User: The target is an IS200-like transposase from Calycomorphotria hydatis, and the binder is a 92-residue minibinder.

Target sequence: MYNDPIAYFLTWTTYGTWLSGDGRGWIRDDSSEIQSESLPLQFLSDAMLTEPAFILSKQQRMDIKSAIEERVKYKRWILHAINVRTNHVHVVVSTRETSGKQSMSQLKSWATRRLKQTQQDRQKWWTRGGSARSIFTDSSLESIIHYVLHEQ

Starting binder: MSEEVKKQMKKVAKNLKKMFPDKEIIVFMTPKDEDGHQYVFGHVLDKKGKILYQVMLDLNKKDKFIEAMARKGDNMEHFPASEFKKKYLGEN

A model of the two together, with the target as the first chain:
């Protein structure tokens, strides 16, 4: 029917990304003053990390890009765009009958499997879940591909 | 800290405070990563210090908004709704 997306825009983040301040300074409310760098982590008491924030090395980013490309090819999906940063991944993909969230889960798992080949001491790799935005028009798809590939 | 980074942190804080006037707002930044990208994170907290919303921006992108999270029960969930982004920008 009309409801089937033509592609999905997937985003997920590395474990610890959202709490990754290094203490260089912070602002409380709309204050004009920069505060001590240690206070924001203490103020955020309900969000403790059980291992260090995961930061993807250049090699790890290349490895997971390759793994995602392999998985997409194996599934006979269409990869329109991928961009891997140190702390997040963007993928634009057309899947057949697989939902956006399920396709993201598969790609995250395949990426993790590749990462474990060279780093076996880490238990938490990704923030739980991620976003899977349905794309319904060629115009939106073109715009999102541009964002993923051409934003520096 | 450069004046441009300070300006961007203040803008994030102002936008979040406008959106959530009765909540605590904490904004901090990361150092530049190995590709030269620098991120700003905004957090919206209740009175007990519990995180209700988070926003992530990449200062090196033209469209800086990367992602947001919202509390759902005991967990933070990704919150990529276009409505949040529009409300966050606050100037419409």
């Amino acid at each position: 029917m009309y409801n089937d997306p033509i592609a999905y825009f997937l985003t997920w983040t590395t474990y610890g990304t959202w709490l990754s301040g290094d203490g260089r300074g912070w602002i409380r409310d709309d204050s004009s003053e920069i505060q001590s760098e240690s206070l924001p982590l203490q103020f955020l008491s309900d969000a403790m990390l059980t291992e260090p924030a995961f930061i993807l090395s250049k090699q790890q980013r290349m490895d997971i890009k390759s793994a995602i490309e392999e998985r997409v090819k194996y599934k006979r999906w269409i990869l329109h765009a991928i961009n891997v940063r140190t702390n997040h991944v963007h993928v634009v993909v057309s899947t057949r009958e697989t939902s956006g969230k399920q396709s993201m889960s598969q790609l995250k798992s395949w990426a993790t499997r590749r990462l474990k080949q060279t780093q076996q001491d880490r238990q938490k790799w990704w923030t739980r879940g991620g976003s899977a935005r349905s794309i319904f028009t060629d115009s939106s798809l073109e715009s999102i591909i541009h964002y993923v590939l051409h934003e520096q | 800290m450069s004046e441009e980074v300070k300006k961007q942190m203040k803008k994030v804080a102002k936008n979040l405070k406008k959106m959530f006037p009765d909540k605590e707002i904490i904004v901090f930044m990361t150092p530049k990563d190995e590709d030269g990208h620098q991120y700003v994170f905004g957090h919206v907290l209740d009175k007990k210090g519990k995180i209700l919303y988070q926003v992530m921006l990449d200062l090196n992108k033209k469209d800086k908004f990367i992602e947001a999270m919202a509390r759902k029960g005991d967990n933070m969930e990704h919150f990529p709704a276009s409505e949040f982004k529009k409300k966050y920008l606050g100037e419409n």

Where do they meet?

Reply: The site spans the target's strand around Trp26, its loop around Trp18, and neighbouring surfaces bearing Arg85 and Arg128. All structures and binding effects here are computed predictions, presumably reasonable guesses but not measurements.

User: Call the best design so far the parent sequence. Is Val27 to Ile favourable or unfavourable for binding?

Reply: Strongly unfavourable, by prediction. This first-strand residue keeps its backbone hydrogen bond with target Ile27 and now packs against it too, while binder Lys10 loses contact there. The extra bulk may disturb the fit beside the binder's first helix.

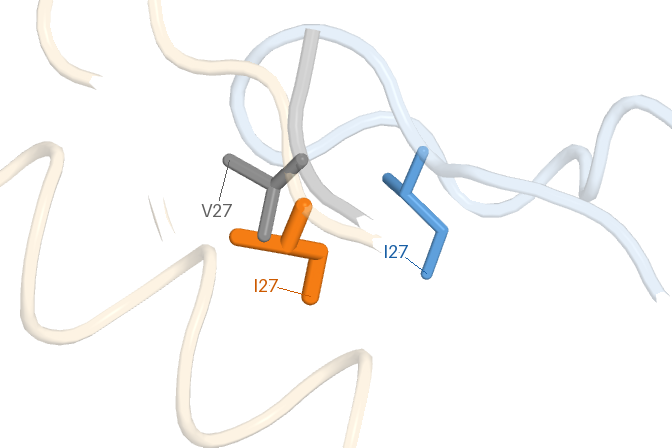
Val27 to Ile beside target Ile27, with the old side chain gray, the new one orange and target residues blue. Here and below, any dashes link polar atoms that lie close in one sampled model; the text goes by what most predictions agree on, which may be fewer bonds.

User: How does the Lys61 to Glu mutant rank against the parent sequence?

Reply: Far below it in predicted binding. The loop lysine rests against target Glu151, whereas the mutant cannot be placed reliably. Repulsion between the glutamates is a plausible cause.

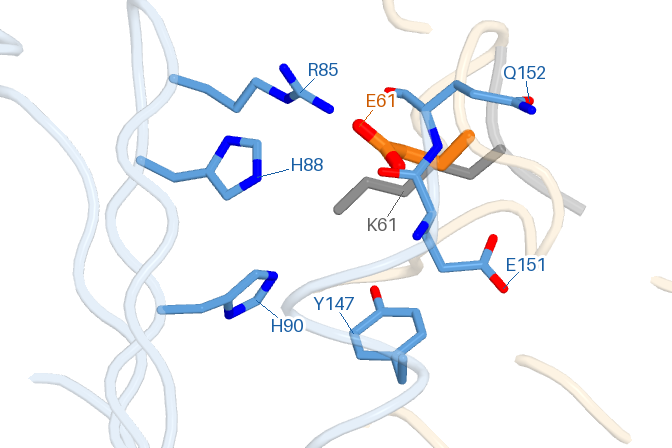
Lys61 to Glu, laid onto the earlier pose, with target Arg85, Tyr147, Glu151 and Gln152.

User: Claim: Phe41 to Asn makes a better binder. Agree or disagree?

Reply: Agree, it is predicted to bind better, and it becomes the parent sequence. On the second strand, phenylalanine packs against target Thr17 and Trp18, while asparagine only grazes Ser20. The binder shifts, and its Tyr39 gains a hydrogen bond to target Arg85. A smaller side chain may let the sheet settle more comfortably.

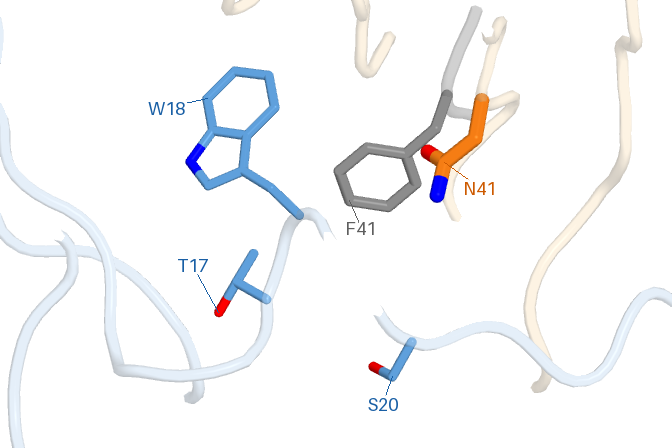
Phe41 to Asn with target Thr17, Trp18 and Ser20.

User: With Lys50 to Asn, would the binder hold on more firmly?

Reply: No, far less firmly, the prediction says. This loop lysine has no consistent target contact, yet the mutant lacks a dependable pose. The contacts do not explain it.

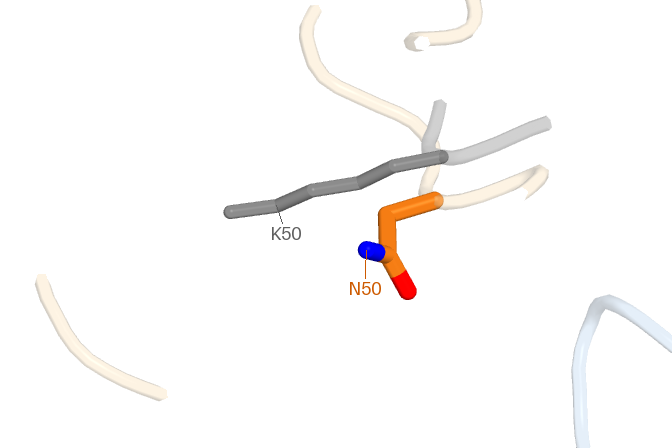
Lys50 to Asn, with no target residue near enough to draw.

User: Is Ile25 to Met favourable or unfavourable?

Reply: It is modelled as very unfavourable. Isoleucine, on the first strand, lies against target Asp29 and hydrogen-bonds to it through the backbone. With methionine, no convincing arrangement emerges. Perhaps the branched isoleucine steadies the strand for pairing.

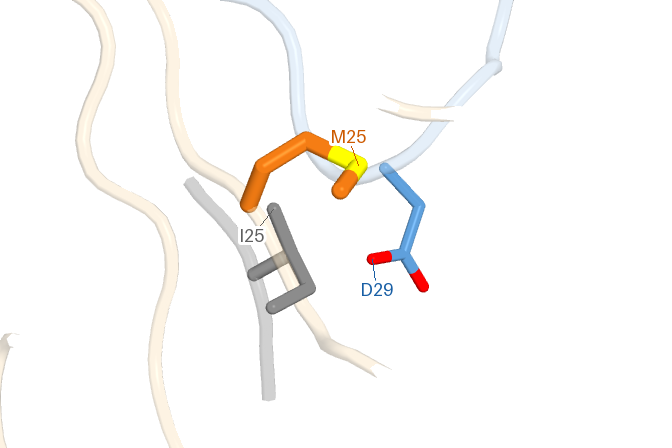
Ile25 to Met with target Asp29.

User: Where does Glu24 to Met rank?

Reply: Far below the parent sequence in computed binding. This first-strand glutamate forms a salt bridge with target Arg28 and touches Phe43. Methionine still meets the arginine but cannot pair with its charge, which may be why the pose shifts.

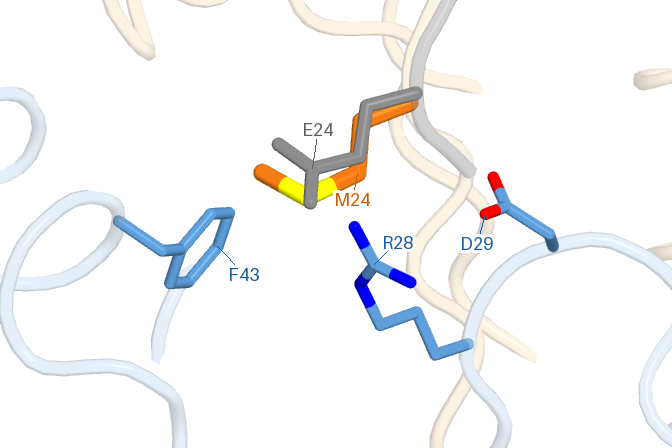
Glu24 to Met with target Arg28, Asp29 and Phe43.

User: Claim: Phe28 to Tyr with Pro80 to Phe improves binding. Agree?

Reply: Agree, the pair is predicted to bind better, and both join the parent sequence. On the first strand, Tyr28 keeps target Trp26 and Leu39, trades Leu44 for Gly23, and hydrogen-bonds to the Ser20 backbone. In a loop, Pro80 touches only target Tyr147, whereas Phe80 also reaches Phe9, Arg133 and Ile144, a largely hydrophobic patch suited to a ring. Either substitution could be responsible.

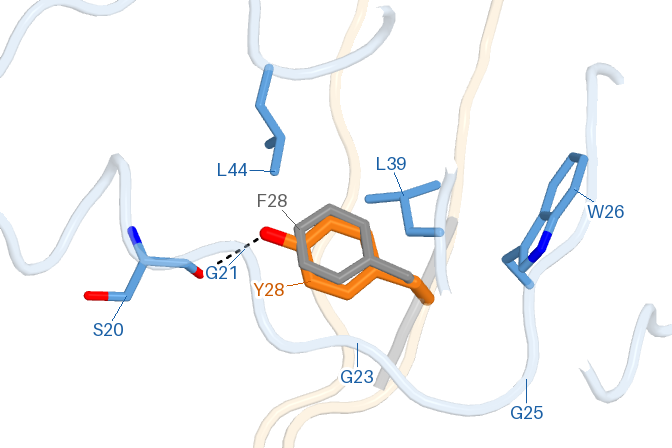
Phe28 to Tyr with target Ser20, Gly23, Trp26, Leu39 and Leu44.

User: Would Tyr28 to His with Asn41 to Asp tighten the hold?

Reply: No, the expected hold is about as firm as before, so neither is kept. His28 retains target Trp26 and Leu39 without the Ser20 hydrogen bond, and Asp41 skims target Ser20 as asparagine does. Ring packing at 28 may matter more than that bond.

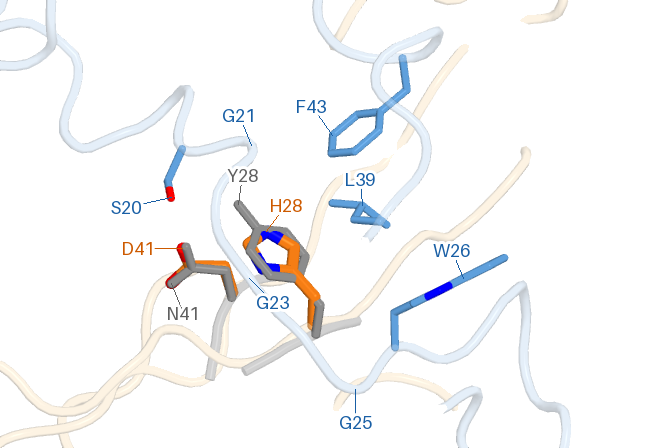
Tyr28 to His and Asn41 to Asp with target Ser20, Trp26 and Leu39.

User: Is Gln54 to Glu with Asp74 to Asn favourable or unfavourable?

Reply: Neither; the prediction looks neutral, and the parent sequence stays. On the third strand, Glu54 still lies against target Trp18 but loses glutamine's hydrogen bond to its backbone. Loop residue 74 keeps touching target Arg128 without the salt bridge. Both bonds seem dispensable here, unless new packing by the binder's first helix compensates.

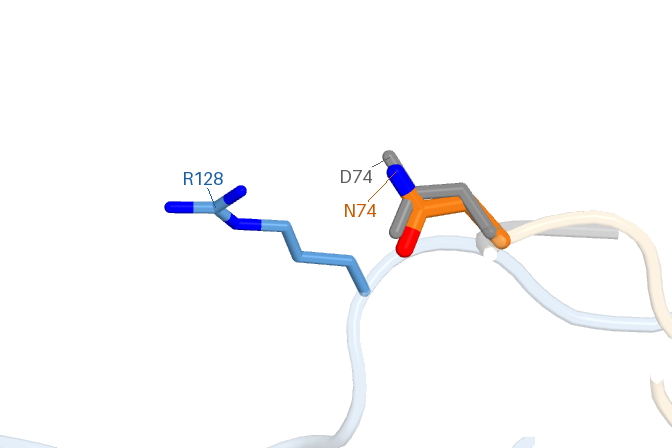
Asp74 to Asn with target Arg128.

User: How does Phe80 to Asp rank?

Reply: Far below the parent sequence, as modelled. The ring's contacts with target Phe9, Arg133, Ile144 and Tyr147 vanish, and aspartate finds no lasting partner. A short, charged side chain presumably cannot cover this greasy patch.

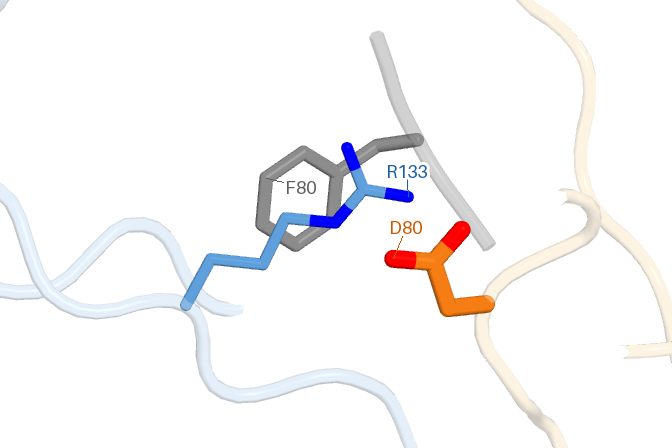
Phe80 to Asp with target Arg133, the old binder laid onto the new pose.

User: Claim: Lys14 to Asn with His78 to Ile binds better. Agree?

Reply: Disagree; predicted binding is much worse. Helix position 14 brushes target Asp30 either way. On the fifth strand, Ile78 keeps histidine's packing against target Phe9 and Thr11 and its backbone bond to Arg133. Contacts shuffle elsewhere, but nothing clearly explains the drop or singles out either substitution.

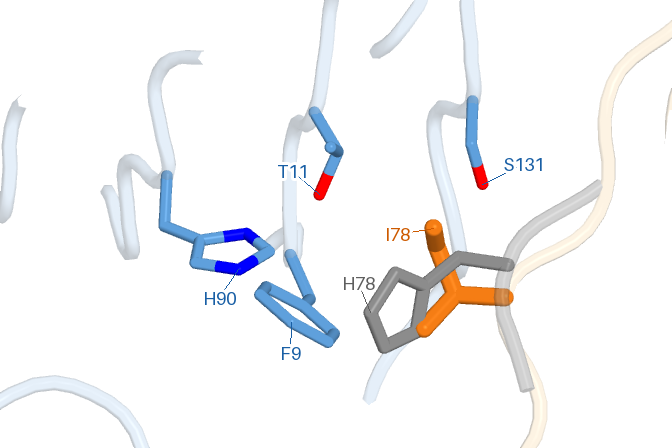
His78 to Ile with target Phe9, Thr11, His90 and Ser131.

User: Would Tyr39 to Phe with His78 to Lys grip more firmly?

Reply: No, the computed grip is far weaker, with no trustworthy pose. Phenylalanine lacks the hydroxyl that presumably lets Tyr39 hydrogen-bond to target Arg85 and Asn87. Lysine replaces a ring lying against target Phe9 and Thr11 with a positive charge near Arg133. Either could hurt.

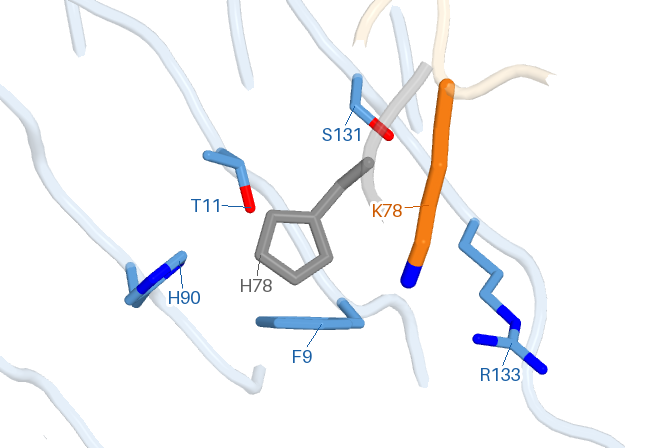
His78 to Lys with target Phe9, Thr11 and Arg133.

User: Is Met76 to Leu with Glu83 to Arg favourable or unfavourable?

Reply: Strongly unfavourable in the prediction. Fifth-strand Met76 nestles among target Thr11, Thr13, Trp18, Gly130 and Ser131, while leucine merely grazes Thr127 and Arg128. In the second helix, Arg83 forfeits glutamate's salt bridge to target Arg133. Poorer shape and reversed charge may both contribute.

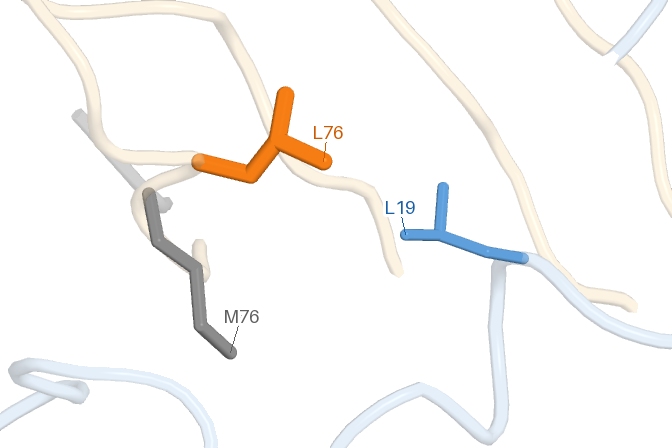
Met76 to Leu with target Leu19, the old binder laid onto the new pose.

User: Where does His43 to Leu with Lys50 to Asn rank?

Reply: Level with the parent sequence in predicted binding, so neither is adopted. Second-strand His43 lightly touches target Trp18, Phe43 and Leu44; leucine brushes only Phe43. Asn50 loses the contact lysine now makes with target Asp46. The earlier harm from Lys50 to Asn apparently depends on the surrounding sequence.

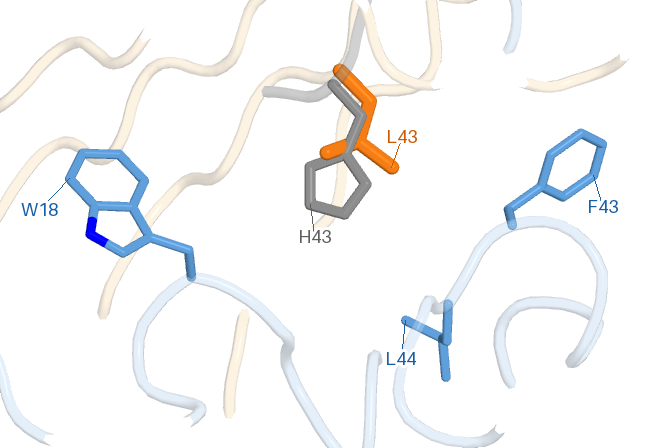
His43 to Leu with target Trp18, Phe43 and Leu44.

User: Claim: the Ile66 to Ala mutant is a better binder. Agree?

Reply: Disagree; it is expected to bind much worse. Fourth-strand isoleucine packs against target Gln152, which alanine fails to reach, and binder Met69 loses target Thr13. The larger side chain may also brace this part of the sheet.

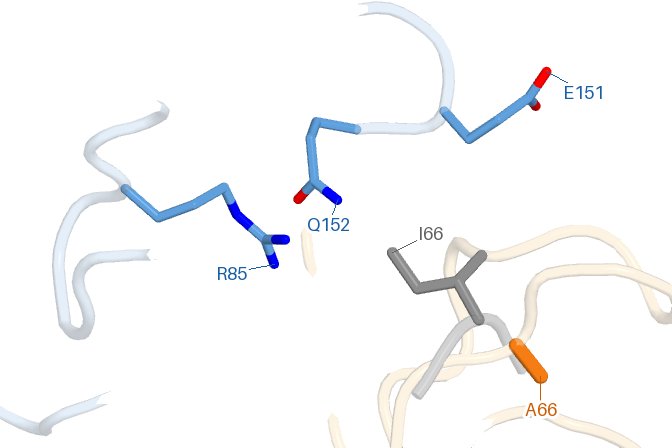
Ile66 to Ala with target Arg85, Glu151 and Gln152.

User: Would Asp74 to Gln hold the target more firmly?

Reply: No, far less firmly, as predicted. A hydrogen bond replaces the salt bridge to target Arg128, and binder Tyr28 and Met29 lose bonds to the target backbone. Since the mutant carrying Asn74 tolerates losing the charge, glutamine's extra length is the likelier problem.

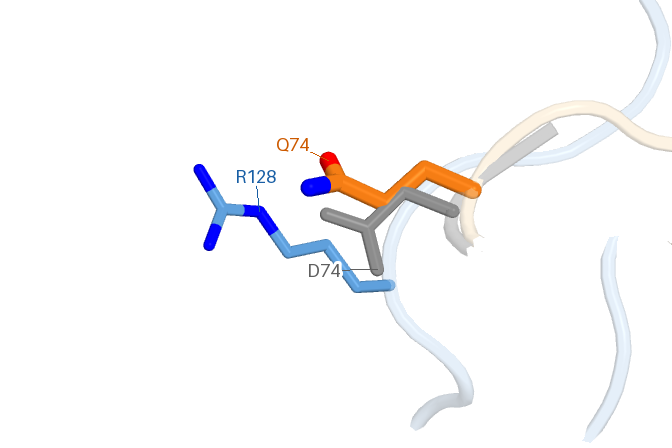
Asp74 to Gln with target Arg128.

User: Which design is best overall?

Reply: The one carrying Phe28 to Tyr, Phe41 to Asn and Pro80 to Phe. It is predicted to bind far better than the start, with a confidently modelled interface.

Final binder: MSEEVKKQMKKVAKNLKKMFPDKEIIVYMTPKDEDGHQYVNGHVLDKKGKILYQVMLDLNKKDKFIEAMARKGDNMEHFFASEFKKKYLGEN

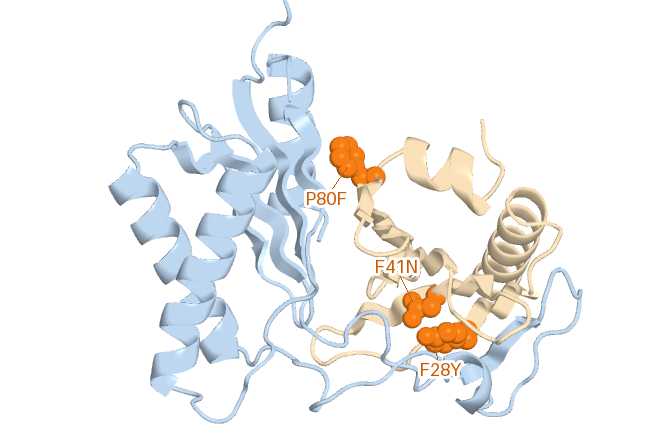
The final complex, target pale blue and binder pale orange, with side chains that differ from the start as orange spheres.

User: What does this target want from a binder?

Reply: The predictions favour a first strand whose backbone pairs with the target between Arg24 and Asp29, with binder Ile25, Val27 and a ring at 28 against target Trp26. They favour a small polar residue at 41, Ile66 against target Gln152, and Phe80 on the target's patch around Phe9 and Tyr147. Binder position 24 suits an acid facing target Arg28, and 74 a short Asp or Asn beside target Arg128. Binder Tyr39, Met76, His78 and Glu83 look worth keeping, though that evidence comes from paired substitutions.

The predictions disfavour acids at 61 or 80, methionine at 24 or 25, longer side chains at 27 or 74, and trimming 66 to alanine.